# Designing a minibinder against a plasmid stabilization protein

The target was a plasmid stabilization protein, or possibly one domain of it, from unclassified Betaproteobacteria. The site combined a strand, V5 to Y7, with a helical face running from R9 to E41, where nonpolar residues such as V15, V19, V34 and L37 lay among charged ones.

Target sequence: MPYSVRYKRAAAAEVETAVSRYAQPEINKAPEFVKDLERTESYLRTQPALYQRIDKDIHRAVLRRFPYSLFYVIEQDQVIVLAFMHQHQKALRREELIKH

Starting binder, 78 residues: MSKEELERIIEKIKEAKKEDPEIRKKIEKLLKMPEPARKMIVQLGLASDAYEDLGLTKEQQEGVIKNLDYVIEELKKQ

Here is the predicted structure of the unmutated complex.
């Protein structure tokens, strides 16, 4: 049975910021970025437990073509995305991600 | 969702755009983005409940997303 993917507001805002950045004319990579994110979300819907755990119950899915990661937990039949972060951003501890 | 209900929702969005500068800015930014980016941002709004500012119920928001191409074309007519 597929999982639903939901975003906390902070994570959704981080995705929106990244999408807006890649949509800028001088970069112009938004379609590719969206496709990479959508592919990653598809895997979360079917096999979310296969991605690496970085702390007890928190998983990290890395996009294939862009330097971003989704940090999420699995609660019953839901994937809840806590953060969406560039690989060069400071790593957050579990408690910081839960509060994020 | 009936076409009449969708048209009423579109009119609510147009009214909110006129009445609220922050909503107007968000809509205008979305209309300028490439379609894949626009669809992603709108879908994220539903997934995170960000559309409370527009006064739409979740059912209405889902109807907008299902008919997004039509809604976008109607919003461009202003």
């Amino acid at each position: 049975m597929p999982y639903s993917v939901r975003y906390k507001r902070a994570a959704a805002a981080e995705v929106e910021t990244a999408v807006s950045r890649y949509a800028q004319p001088e970069i112009n990579k938004a379609p590719e970025f969206v496709k990479d994110l959508e592919r990653t979300e598809s895997y979360l819907r079917t096999q979310p437990a296969l991605y690496q755990r970085i702390d007890k119950d928190i998983h990290r899915a890395v996009l294939r073509r862009f330097p971003y990661s989704l940090f999420y937990v699995i609660e019953q039949d839901q994937v809840i995305v806590l953060a969406f972060m560039h690989q060069h951003q400071k790593a957050l501890r579990r408690e910081e991600l839960i509060k994020h | 969702m009936s076409k009449e209900e969708l048209e009423r929702i579109i009119e609510k969005i147009k009214e909110a755009k006129k009445e609220d500068p922050e909503i107007r800015k968000k809509i205008e930014k979305l209309l300028k983005m490439p379609e894949p980016a626009r669809k992603m941002i709108v879908q994220l709004g539903l997934a995170s409940d960000a559309y409370e500012d527009l006064g739409l119920t979740k059912e209405q928001q889902e109807g907008v997303i299902k008919n997004l191409d039509y809604v976008i074309e109607e919003l461009k007519k202003q």

All structures and outcomes here are a model's predictions, plausible but untested by experiment.

At the start, the binder's third helix laid M40, I41 and L44 against the helical face, while its D49 and E52 engaged target R9. Mutations below always refer to the binder, and each round was built on and compared with the best design so far.

Round 1. A37K had a negative predicted effect. The alanine, in helix 3, had only grazed target V19, A30 and V34, and with lysine the binder could no longer be placed reliably. A long, charged side chain probably suited this nonpolar patch poorly.

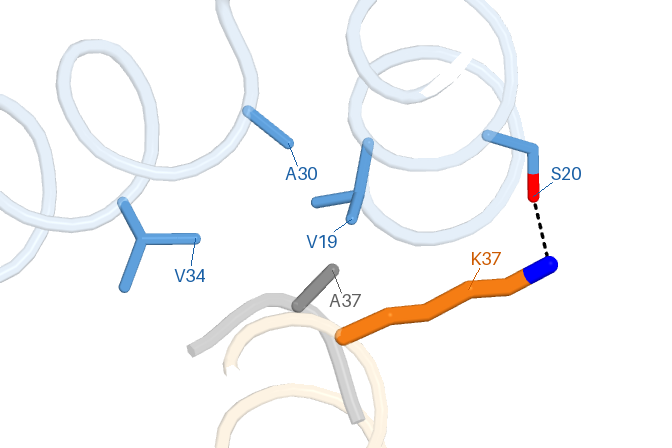
A37K beside target V19, S20, A30 and V34, with the old side chain in gray, the new one in orange and target residues in blue. Each close-up shows one of several predicted models, with close polar atoms joined by dashes; the text goes by what most predictions agree on, which may be fewer bonds.

Round 2. With M40F/L44Y, computed binding went down. The methionine had rested on target V34, L37 and E38, and the leucine on target Y7 and V15. No dependable complex emerged with the two aromatic rings. Either might have crowded the interface, but this round could not separate them.

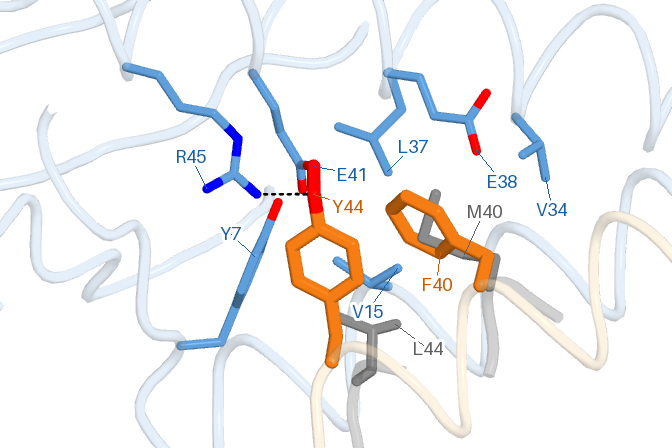
M40F/L44Y with target Y7, V15, V34, L37, E38 and E41.

Round 3. M40V/I41T lowered computed binding and left the binder's position uncertain. Valine offered less reach toward target V34 and L37, while threonine put a hydroxyl where isoleucine had covered target E16 and V19. Together they probably removed too much nonpolar surface.

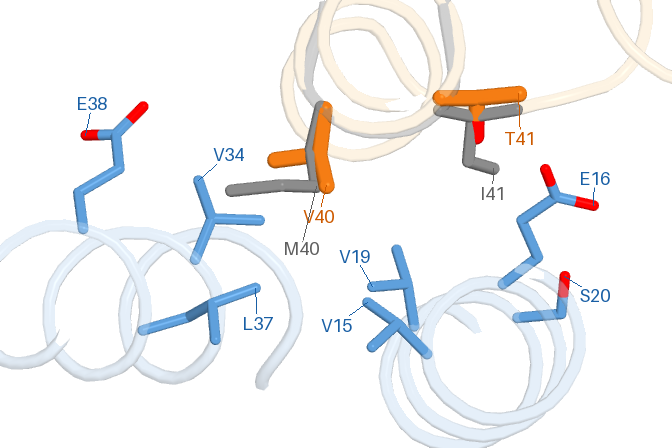
M40V/I41T with target E16, V19, V34, L37 and E38.

Round 4. The predicted effect of A16L/A37P was negative, and the model found no convincing arrangement. Binder A16, in helix 1, had made no lasting contact with the target. Proline at 37 may have disturbed helix 3 beside target V19 and V34, although an effect of the leucine on the fold could not be excluded.

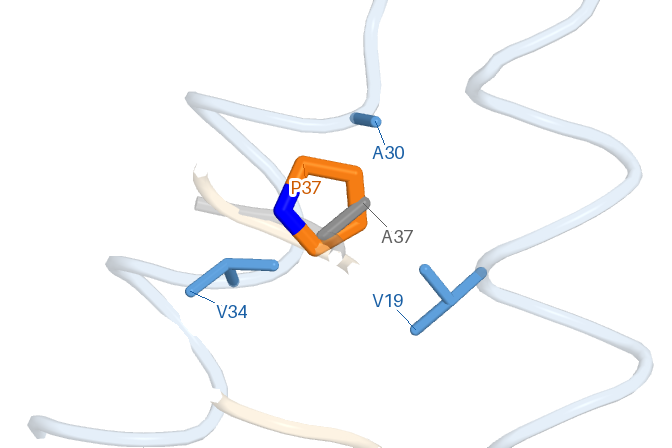
A37P near target V19, A30 and V34.

Round 5. E7D/M40F raised computed binding, and both mutations were carried forward. Binder position 7, in helix 1, stayed out of contact. F40 kept the methionine's partners, target V34, L37 and E38, and also reached target E41. Binder L44 gained target A12, binder L46 formed a backbone hydrogen bond with target R6, and binder A47 settled against target Y7, while binder P36 left target P31. The broad ring plausibly seated the helix better, though it was not tested alone. Its acceptance here cast suspicion on L44Y in round 2.

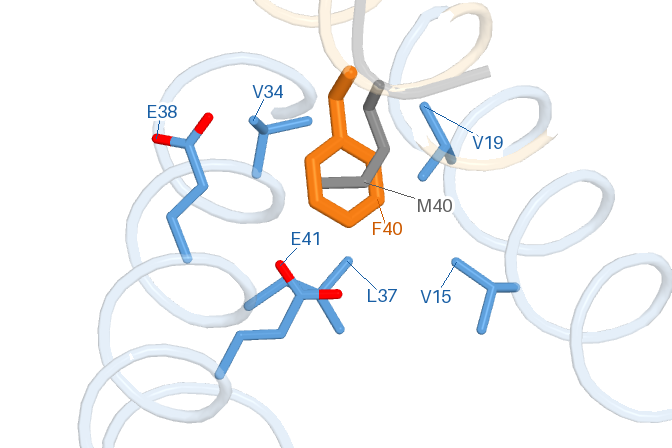
M40F among target V15, V19, V34, L37, E38 and E41.

Round 6. Computed binding fell sharply with L44Y/D49Q, and no reliable complex remained. The leucine had fitted among target Y7, A12 and V15, a space probably too tight for tyrosine. Glutamine also removed the charge with which D49, in the loop after helix 3, had formed a salt bridge to target R6.

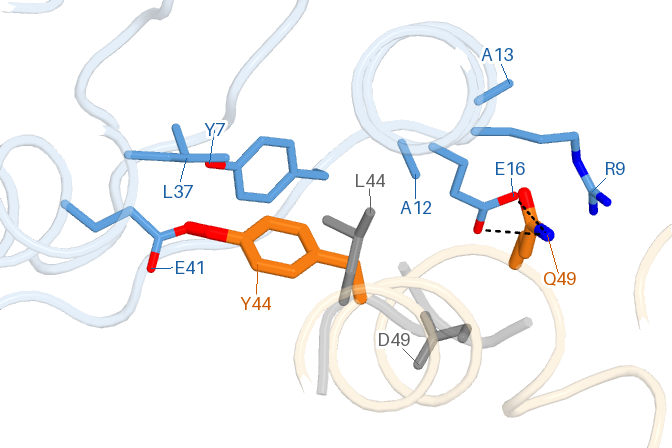
L44Y/D49Q with target Y7, R9, A12, E16 and L37.

Round 7. A37S/A47I had a strongly negative predicted effect. Binder A47 had lain against target Y7, with backbone hydrogen bonds to target R6 and Y7, and the mutant could not be positioned with confidence. Branched isoleucine may have obstructed this close approach to the strand, while serine added polarity near target V19 and V34.

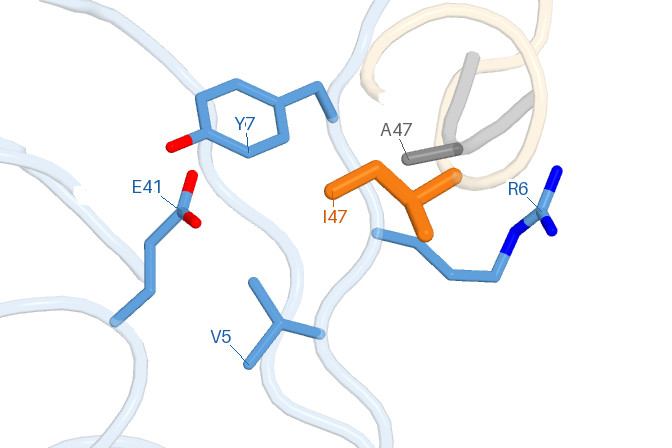
A47I beside target V5, R6, Y7 and E41.

Round 8. E62K left computed binding essentially unchanged and was not kept. Neither residue at this helix 5 position made a steady contact with the target, which probably explained why reversing the charge mattered so little.

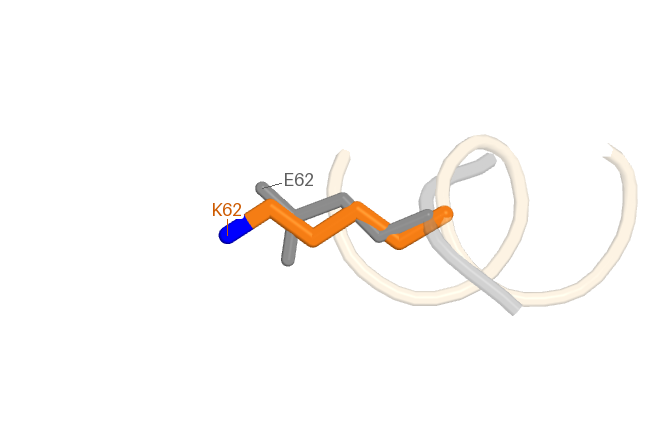
E62K, with no target residue near enough to be drawn.

Round 9. With F40P/A47F, computed binding dropped steeply. Proline retained only target V34 from the ring's former partners, and F47 lost the alanine's hold on the strand. The binder shifted, its L44 leaving target Y7 and A12 for L37. A new salt bridge from binder K29 to target E16 did not compensate. A distorted helix and excess bulk at the strand were both plausible causes.

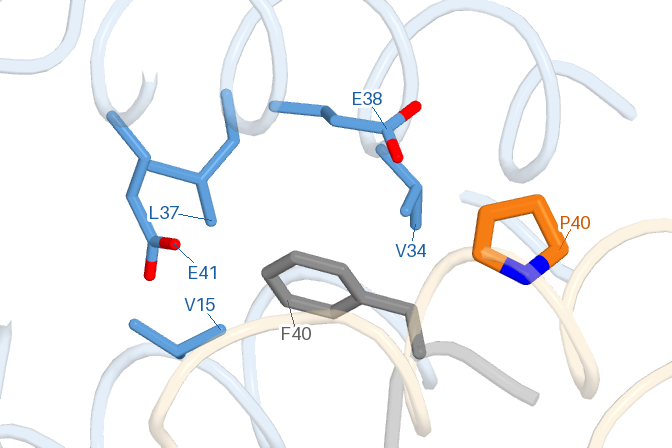
F40P with target V15, V34, L37, E38 and E41.

Round 10. The predicted effect of K29V/F40K was negative. K40 still lay against target V34, L37 and E38 and formed salt bridges with target E38 and E41. However, valine at 29, in helix 2, gave up a hydrogen bond to target S20, and binder L46 and A47 lost theirs to target R6. Exposed charge pairs compete with water, and these apparently could not offset the combined losses.

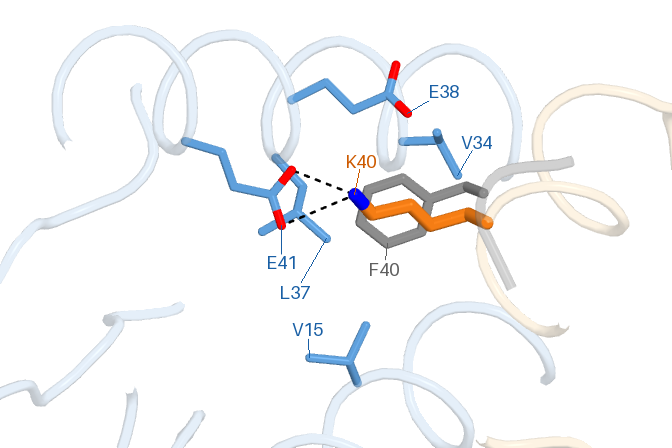
F40K with target V34, L37, E38 and E41.

Round 11. I41F/A50P sent computed binding far down, leaving no trustworthy placement. The isoleucine had covered target E16 and V19, and the alanine, in helix 4, had brushed target R9. The ring may have been too large, or proline may have constrained the backbone near that arginine.

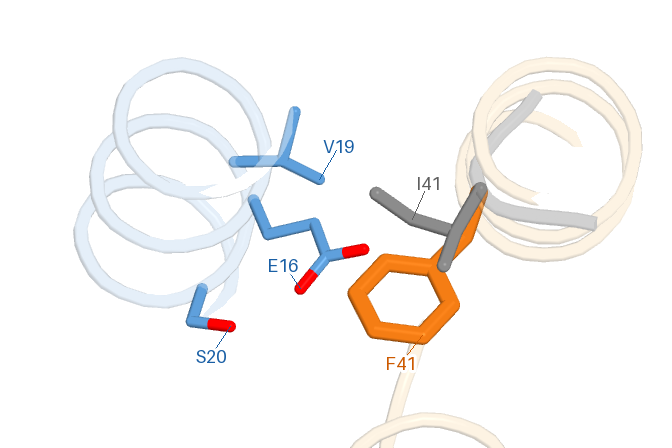
I41F beside target E16, V19 and S20.

Round 12. K17M/E19K had a positive predicted effect, and the pair joined the best design so far. Both positions lay in helix 1, without steady target contact before or after. Elsewhere, binder P34 met target A23, binder P36 met target P31, and binder F40 reached target V19. The benefit was presumably indirect, and its origin was unclear.

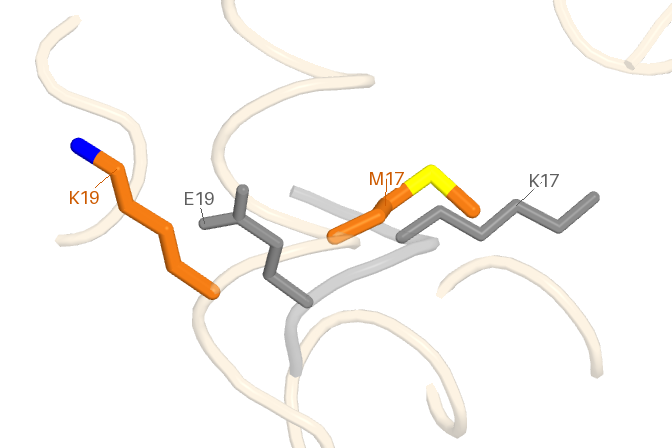
K17M/E19K, with no target residue close enough to appear.

Round 13. Computed binding rose greatly with G45V, which was kept. Neither glycine nor valine held a contact with the target. Binder K26 now lay against target E16 and formed a salt bridge with it, and binder M33 reached target V19. Meanwhile binder P34, F40 and L44 lost target A23, V19 and E16, respectively. Replacing flexible glycine may have steadied helix 3 or its packing within the binder, but the contacts alone did not explain so large a gain.

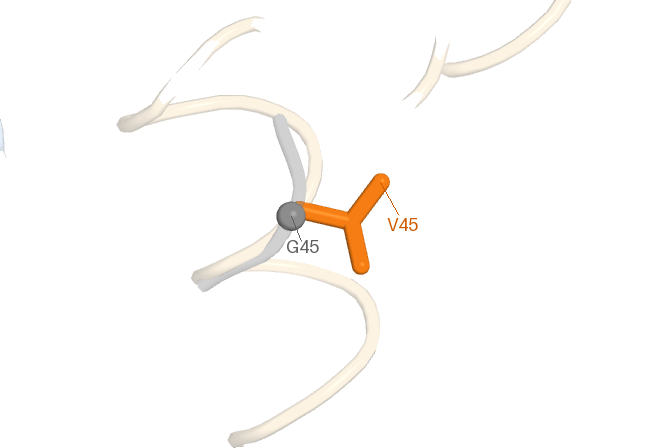
G45V, with no target residue within drawing range.

Round 14. The predicted effect of A47S was strongly negative. Serine kept the backbone-to-backbone hydrogen bond with target Y7 but lost the packing against it and the bond to target R6. Binder L46 also released target R6, and binder K26 released target E16. Even a small polar side chain seemed a poor substitute for the methyl group beside the tyrosine.

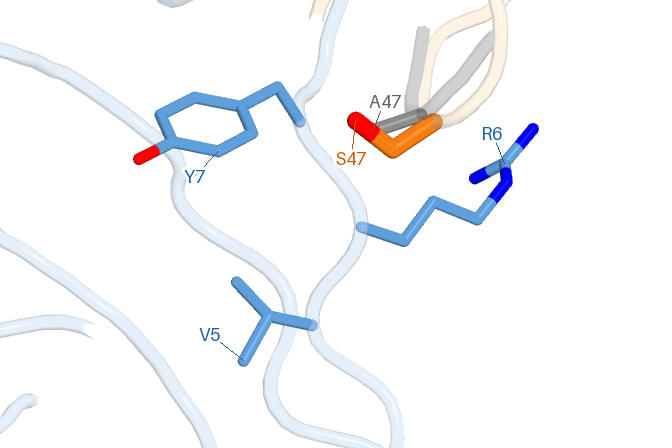
A47S beside target V5, R6 and Y7.

Round 15. F40L/A50G brought computed binding down markedly. Leucine touched target V19, V34 and L37 but no longer reached target E38 or E41. Glycine barely met target R9, against which the alanine had by now settled. Binder K26 and M33 lost target E16 and V19, respectively. Both mutations removed packing surface, and either could have loosened the fit.

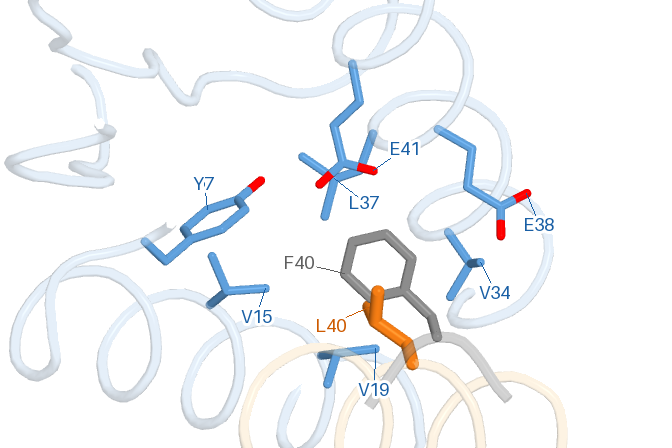
F40L with target V19, V34, L37, E38 and E41.

Round 16. Under A47H, computed binding went down by a wide margin. Like serine, histidine kept only the backbone bond to target Y7, and the more distant contacts of binder K26 with target E16 and binder M33 with target V19 disappeared. This position appeared to need a residue both small and nonpolar.

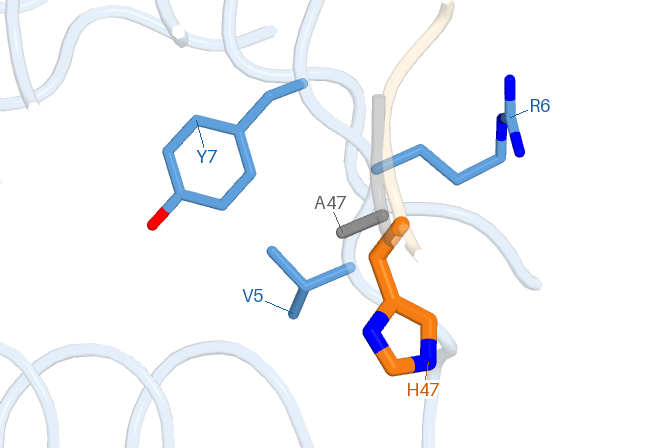
A47H beside target V5, R6 and Y7.

Round 17. P34V/D49N had a large negative predicted effect. Valine, in the loop before helix 3, lost the proline's contact with target P31. Asparagine preserved the backbone hydrogen bond to target R9 but could not form the salt bridge to target R6. Binder K26 again left target E16. As in round 6, the lost charge was a likely contributor, though the loop may also have needed proline's rigidity.

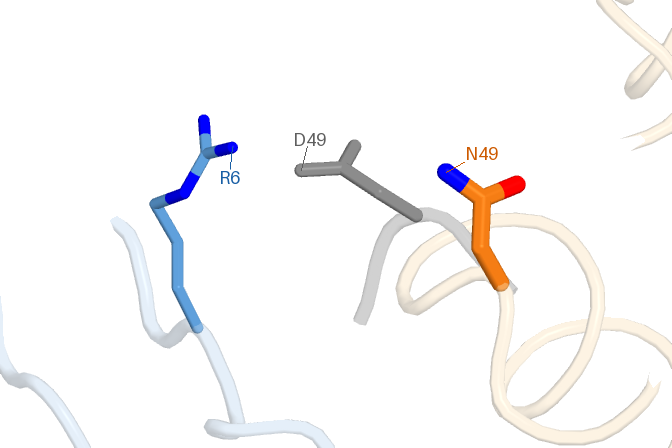
D49N near target R6.

Round 18. With L44F/A50V, computed binding declined steeply and the binder had no well-defined placement. Both mutations enlarged residues already in contact, the leucine with target Y7, A12 and V15 and the alanine with target R9. Crowding was a reasonable inference, consistent with the tyrosine variants at 44.

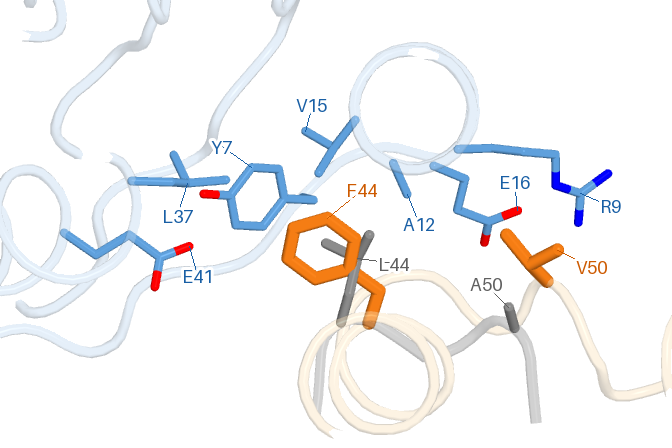
L44F/A50V with target Y7, R9, A12, V15 and E16.

The best design overall came from round 13 and carried E7D/K17M/E19K/M40F/G45V. Its computed binding was far above that of the start, and its interface was predicted with confidence.

Final binder: MSKEELDRIIEKIKEAMKKDPEIRKKIEKLLKMPEPARKFIVQLVLASDAYEDLGLTKEQQEGVIKNLDYVIEELKKQ

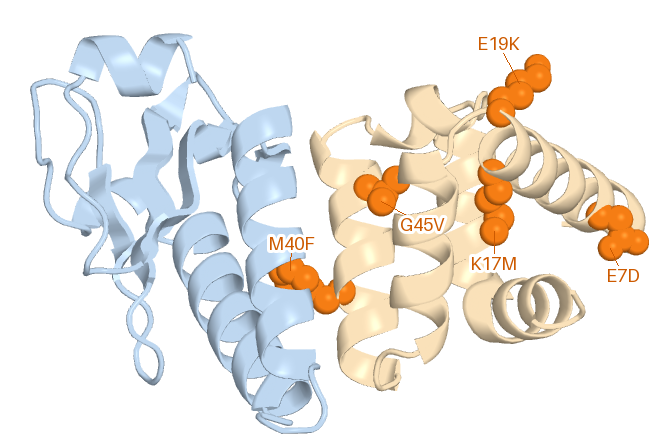
The final complex, with the target in pale blue, the binder in pale orange and the side chains that differ from the start as orange spheres.

The predictions favored a closely fitted nonpolar face on binder helix 3: phenylalanine at 40 across target V34, L37, E38 and E41, isoleucine at 41 on target E16 and V19, and leucine at 44 among target Y7, A12 and V15. At the strand they favored alanine at 47, the best-isolated requirement, with backbone hydrogen bonds from binder residues 46 to 49 to target R6, Y7 and R9. Complementary charges bordered this core, with binder D49 on target R6, binder E52 and D53 on target R9, and binder K26 on target E16. Alanine was preferred at binder positions 37 and 50, and valine over glycine at 45, despite making no steady target contact.

The predictions disfavored polar or bulky residues at 47 and lysine at 37. Less certainly, because these were tested only in pairs, they argued against aromatic rings at 41 or 44, smaller or charged replacements for F40, neutralizing D49, and introducing proline into the contacting helices.